The target was a metal-binding protein, or possibly one domain of it, with this sequence: MGERTEILVCIKCKRGTDVTDDGERPGQRLFDELQARGLPEGLDLRAVECLQNCDSGCSVALRGGGDKWTYLYGNLHEASHLDTLIEGAALYHETSDGLIPWRTRPEHFKRNCIARIPPLEDNNG

Its binding site combined a helical stretch, a short strand and neighbouring loops, and presented a tryptophan among several basic side chains. The starting design was a helical minibinder of 63 residues: NNPMRQKMIKIVKIRIKRLEKIYDILEKEMMKNDDEEDPELLEKLFIVGKAIISLKEILRKLQ

Modelled complex:
Amino acid sequence: MGERTEILVCIKCKRGTDVTDDGERPGQRLFDELQARGLPEGLDLRAVECLQNCDSGCSVALRGGGDKWTYLYGNLHEASHLDTLIEGAALYHETSDGLIPWRTRPEHFKRNCIARIPPLEDNNG
Amino acid sequence: NNPMRQKMIKIVKIRIKRLEKIYDILEKEMMKNDDEEDPELLEKLFIVGKAIISLKEILRKLQ
């Protein structure tokens, strides 16, 4: 049984807009569109709240267990990046360490990485 | 249309272009190694890529 891949979507993202509390936020829309699309086997969708990263929005993290790097990507839009996210998450899922080979890494993931976090079971800091 | 804001826009655009050239050099170096991807190059690509993201955000706010 392989580790599952979690797609963590920041649902409070405003993408730098003056969205009122009444309006649906871009981050919630991204989550809803991903959920409506349906994910390949082994991938799970999870909503999280933004932790002070509102202006690089929208943001999504890919997480796959203690032996994989965790990646945070920004500048994601529900109208243009759904396929990229799903395909990139599937590629991430197939890695052993969370590092999608550069030649196959989606261009958006190359140019919009906000954070990369070493494996949790690795004390290499 | 503030003259100081226009100077800042020009400076930020120049810095983005320079960083994009550096990124392209690093990416070309990454692509030479088909067998094993260099962790130092990956870290440099991340650092430069994030700097470009940050400057592009500053540019959007200046406009």

All structures and outcomes described here were computed from a structural model, and although plausible they remain untested. The binder's first helix faced target W102, R103, K110 and R111, and the loop after it lay beside target P101. Its second helix ran from target W102 past the strand at I114 to R116 and on to D55 and S56. Each variant was made from the best design up to that point, called the working design.

The first variant carried D34H and E37N in the binder's loop. D34 had formed a salt bridge with target R103, while E37 had rested against target P101 and W102 and hydrogen-bonded to the W102 backbone. Predicted affinity increased relative to the starting design, and both mutations were kept. H34 made no lasting contact, but N37 lay against target L99 and hydrogen-bonded to R105 and the I100 backbone. Binder E36 took up contacts with target P101 and the backbone of W102 and R103, although binder Y23 drew away from W102. The rearranged hydrogen bonds probably outweighed the lost salt bridge.

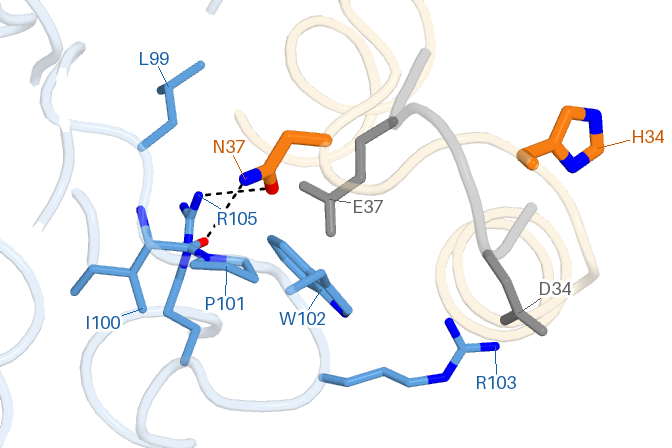
E37N and D34H beside target L99 to R103 and R105, with old side chains gray, new ones orange and target residues blue. These views use one predicted model apiece and draw its polar contacts as dashes; the text follows the consensus of the predictions, so the two can differ.

Y23F and K50R came next. Y23 had touched target R111 and hydrogen-bonded to the K110 backbone, and K50 had leaned on target I114. The mutant was expected to bind more avidly than the working design and replaced it. F23 touched both W102 and R111, while R50 added a hydrogen bond to the I114 backbone. Losing the hydroxyl may have let the ring settle against the tryptophan, though either mutation could have supplied the gain.

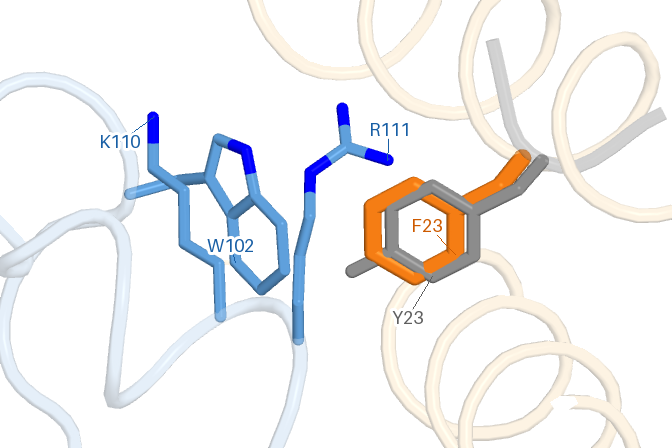
Y23F beside target W102, K110 and R111.

M30R and E57K replaced a methionine that lay on target W102 and a glutamate that hydrogen-bonded to target S56, close to the like-charged D55. The pair greatly weakened predicted binding, and the binder could not be placed reliably. A charge in place of nonpolar contact with the tryptophan was one plausible cause.

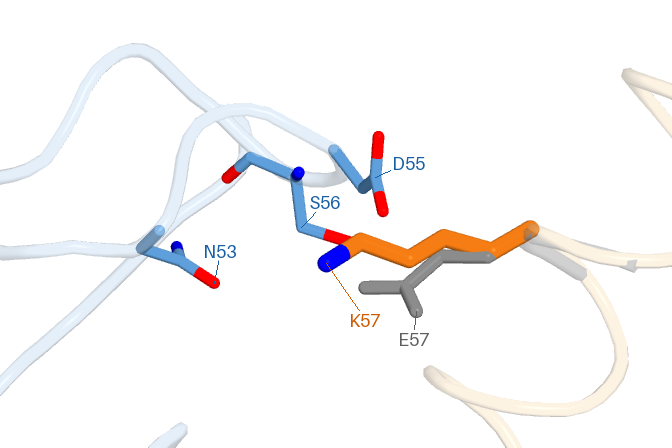
E57K, overlaid on the working design's pose, near target N53, D55 and S56.

F23R, L45M and E57R altered the ring touching target W102 and R111, a leucine on W102, and the glutamate beside target D55 and S56. Modelled binding was worse than that of the working design. M45 still met W102 and R57 lay against D55, but the S56 hydrogen bond was gone. R23 left the tryptophan and brought positive charge near R111, which lost its salt bridge to binder D24. Repulsion and the lost contacts probably both contributed.

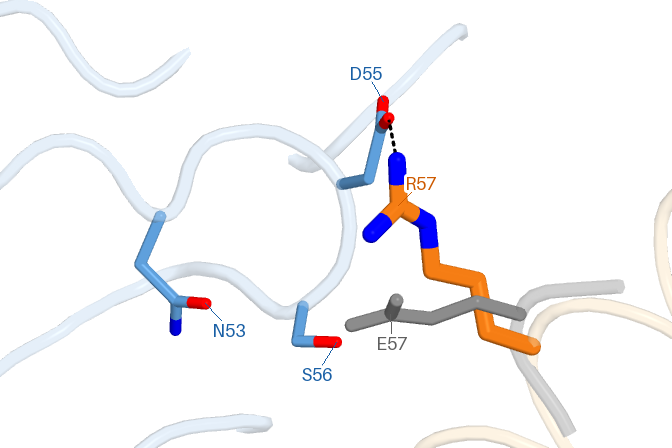
E57R near target N53, D55 and S56.

Another variant combined E27M, M30N and N33S. E27 had hydrogen-bonded to target W102 and paired with K110 and R111, M30 had touched W102, and N33 had no steady partner. Computed affinity decreased sharply, and no dependable bound structure emerged. Methionine could not reproduce the salt bridges and asparagine offered less nonpolar surface, so either loss may have mattered.

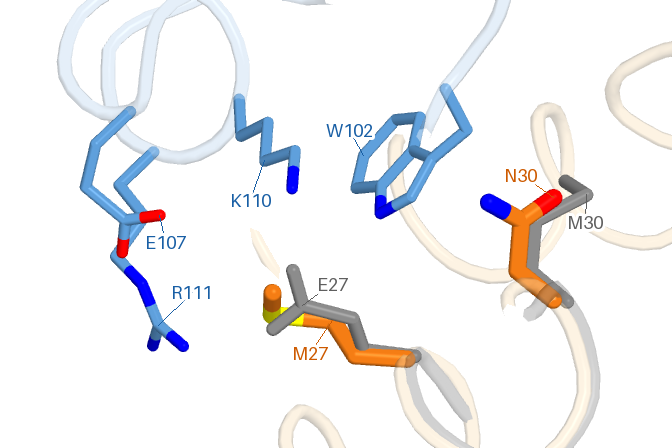
E27M and M30N, overlaid on the working design's pose, with target W102, E107, K110 and R111.

L42Y enlarged a leucine nestled against target L99 and W102, while E57D shortened the acid that reached target S56. The mutant was predicted to bind far less avidly than the working design. Its position was uncertain, but a bulky phenol may have fitted the leucine's space poorly, or the aspartate may have fallen short of S56.

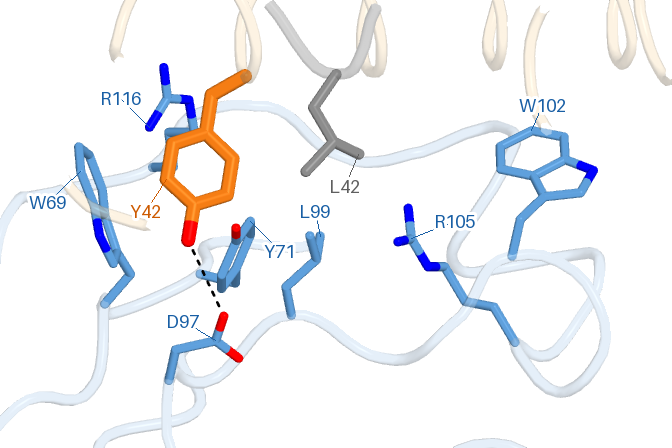
L42Y among target residues including Y71, L99, W102 and R116.

M31R and L42K put positive charges where a methionine had touched target R103 and the leucine had touched target L99 and W102. They severely weakened modelled binding and left the complex poorly defined. Arginine beside R103 would invite repulsion, and lysine in a nonpolar contact would be costly to strip of water.

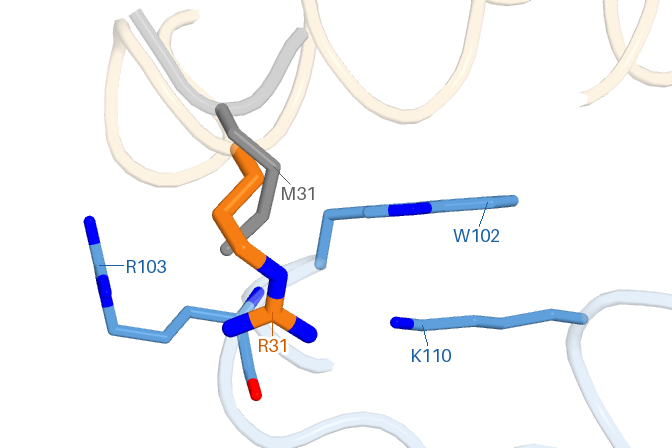
M31R, overlaid on the working design's pose, near target W102, R103 and K110.

M30L changed the methionine on target W102, and H34F changed a loop residue with no regular contact. Predicted binding was far worse than that of the working design, with no trustworthy arrangement to inspect. Branched leucine may have failed to follow the tryptophan's surface as flexible methionine did, although an effect of phenylalanine on the loop could not be excluded.

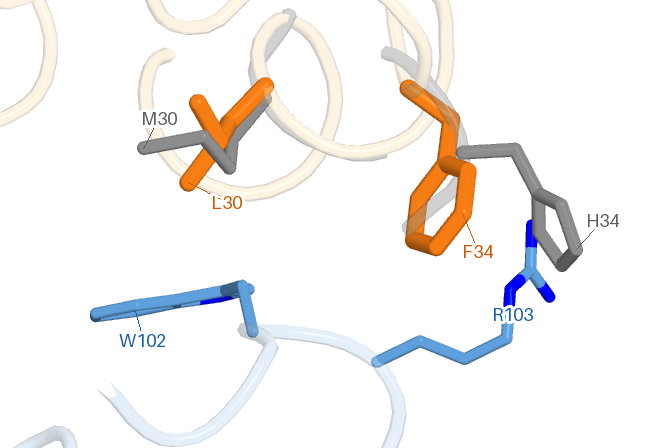
H34F and M30L, overlaid on the working design's pose, beside target W102 and R103.

F23W and L42F enlarged two neighbours of target W102, which had also touched target R111 and L99 respectively. Computed affinity fell steeply. W23 contacted W102, K110 and R111, and F42 met W102 and R116 but left L99. Binder E27 lost its salt bridge to R111, and binder N37 lost its hold on L99. The larger rings apparently gained contacts by disturbing those around them.

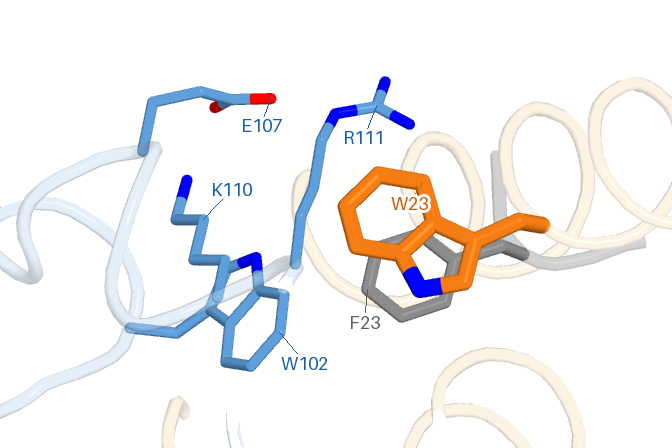
F23W beside target W102, E107, K110 and R111.

M30V and N37A trimmed the methionine on target W102 and an asparagine that by then hydrogen-bonded to the backbone of target L99, I100 and W102. This mutant was expected to bind much less avidly, and its placement was unresolved. Valine probably lacked the necessary reach, and alanine had no side-chain group for hydrogen bonding.

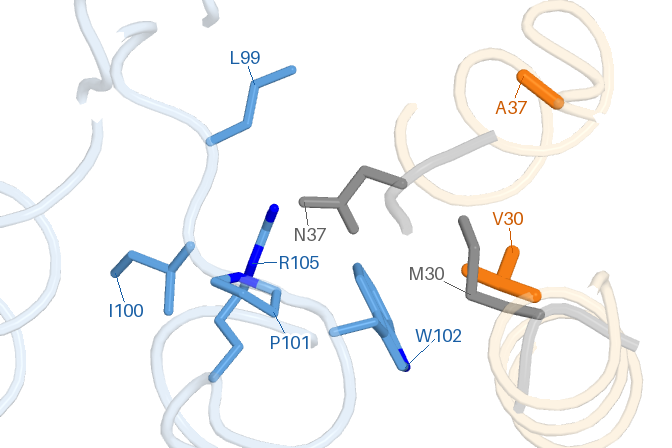
N37A and M30V, overlaid on the working design's pose, with target L99 to W102 and R105.

E27D shortened the acid that engaged target W102, K110 and R111 near the like-charged E107, and H34E changed the unengaged loop position. Together they left predicted binding essentially unchanged and were not carried forward. D27 kept the W102 hydrogen bond and K110 salt bridge, E34 found no partner, and binder M31 gained contact with W102. Losing the R111 bridge may have been offset by greater distance from E107.

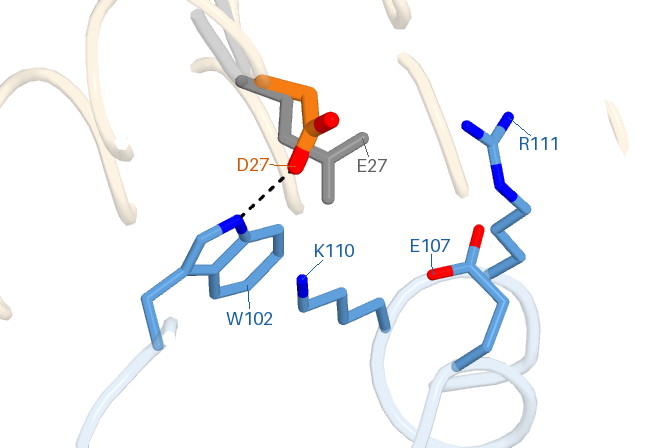
E27D beside target W102, E107, K110 and R111.

F23T and E27M removed the ring on target W102 and R111 along with the acid that bonded to W102, K110 and R111. Modelled binding was much poorer than that of the working design, and no reliable complex was obtained. The first helix had presumably lost too much of both its nonpolar and its polar grip.

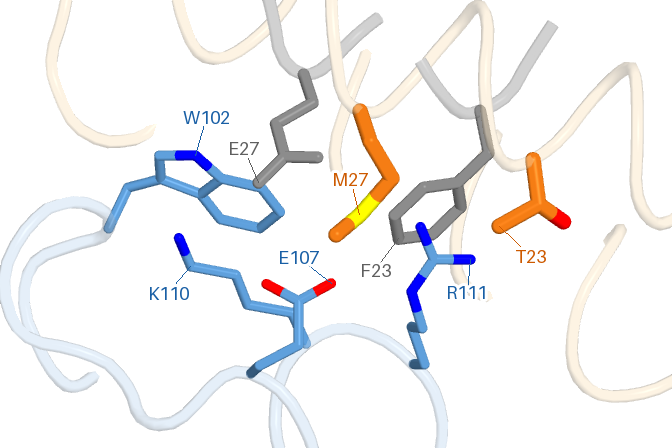
E27M and F23T with target W102, E107, K110 and R111.

L42I moved the branch point of the side chain on target L99 and W102, and E57K reversed the charge beside target D55 and S56. Predicted affinity decreased greatly, and the binder had no well-defined position. Altered shape or a lost S56 hydrogen bond could have been responsible, and any attraction between lysine and D55 was evidently too little to compensate.

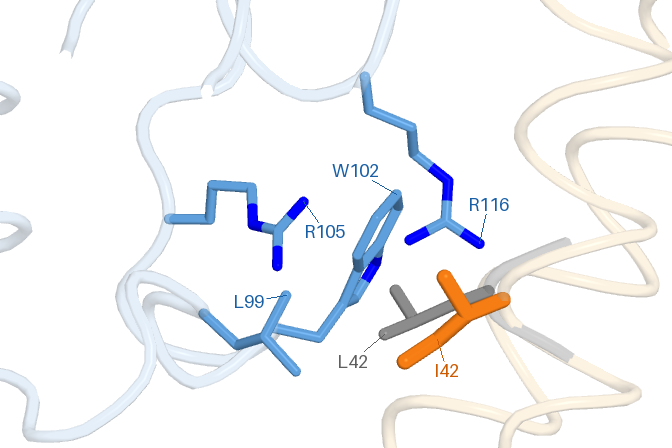
L42I, overlaid on the working design's pose, among target L99, W102, R105 and R116.

L42W enlarged the same leucine on target L99 and W102, while F46V cut back a ring that spanned target C113 to R116. The mutant was computed to bind far less avidly than the working design. Its contacts could not be assigned, but crowding at one position and a gap at the other seemed likely.

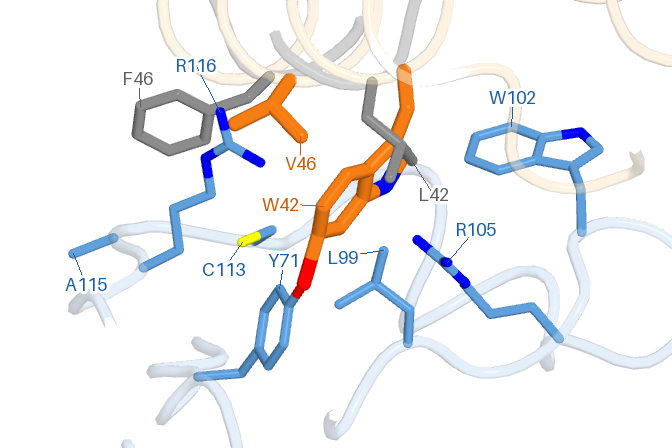
L42W and F46V among target residues including L99, W102, C113, A115 and R116.

H34W, R50L and E57L put hydrophobic groups at the free loop position and at two positions that had hydrogen-bonded to the target, at the I114 backbone and at S56. They markedly weakened predicted binding, leaving the bound geometry in doubt. Leucine side chains could supply neither bond, which may explain the loss.

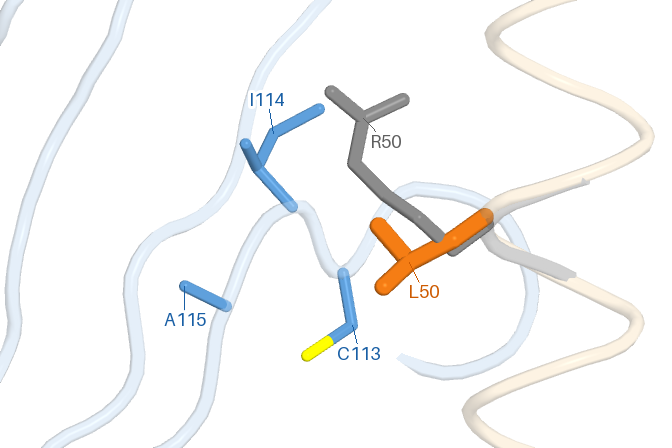
R50L, overlaid on the working design's pose, beside target C113, I114 and A115.

E27D was also combined with N37T and A51R. E27 had engaged target W102, K110 and R111, N37 had bonded to the target backbone at L99, I100 and W102, and A51 had made no steady contact. Predicted binding was better than that of the working design, and all three mutations were kept. D27 again held W102 and K110, T37 simply rested on L99, and R51 had no lasting partner. Binder M31 gained contact with W102, and binder E36 formed a backbone-to-backbone hydrogen bond with it. Since E27D had been neutral alongside H34E, the gain may have come from a reseated loop or from R51, but the contacts did not settle the question.

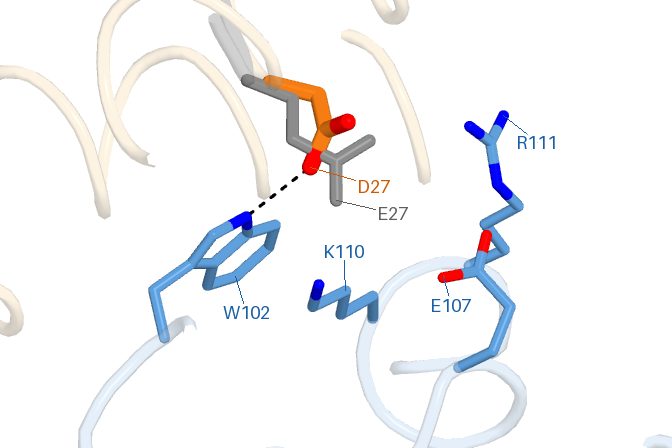
E27D, from the variant with N37T and A51R, near target W102, E107, K110 and R111.

This variant was the best overall and was predicted to bind far better than the start. It carried Y23F, E27D, D34H, E37T (by way of asparagine), K50R and A51R: NNPMRQKMIKIVKIRIKRLEKIFDILDKEMMKNHDETDPELLEKLFIVGRRIISLKEILRKLQ

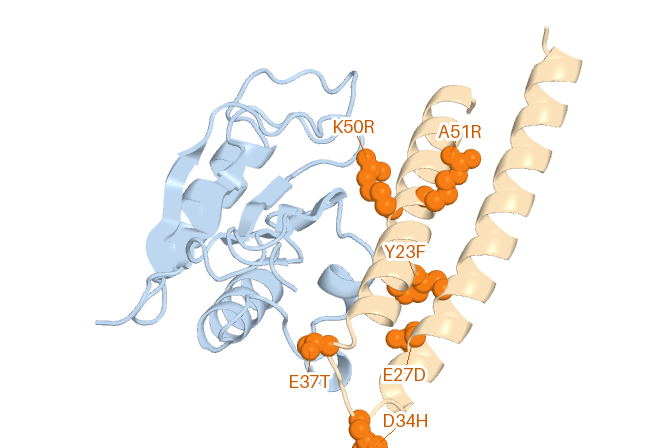
The whole final complex, with the target pale blue, the binder pale orange and side chains that differ from the start as orange spheres.

The predictions favored a binder that surrounded target W102 with closely fitting nonpolar side chains: F23, M30, M31, L42 and L45. Around these they favored acids facing the target's basic residues, with binder D24, D27, E36 and E43 paired with target R111, K110, R103 and R116 respectively. Either acid served at binder position 27, and a small, neutral polar residue suited position 37. Along the second helix, binder F46, R50 and I53 covered target N112 to R116, while binder E57 hydrogen-bonded to target S56 and binder R60 and K61 held target D55.

The predictions disfavored every variant that replaced binder M30, L42 or E57, even conservatively, as well as those that removed the acid at position 27 or placed arginine at 23 or 31 beside the target's own arginines. Because these mutations always came with others, the evidence was firmest where losses recurred. It pointed to preserving the fit around the tryptophan and avoiding extra bulk or positive charge there.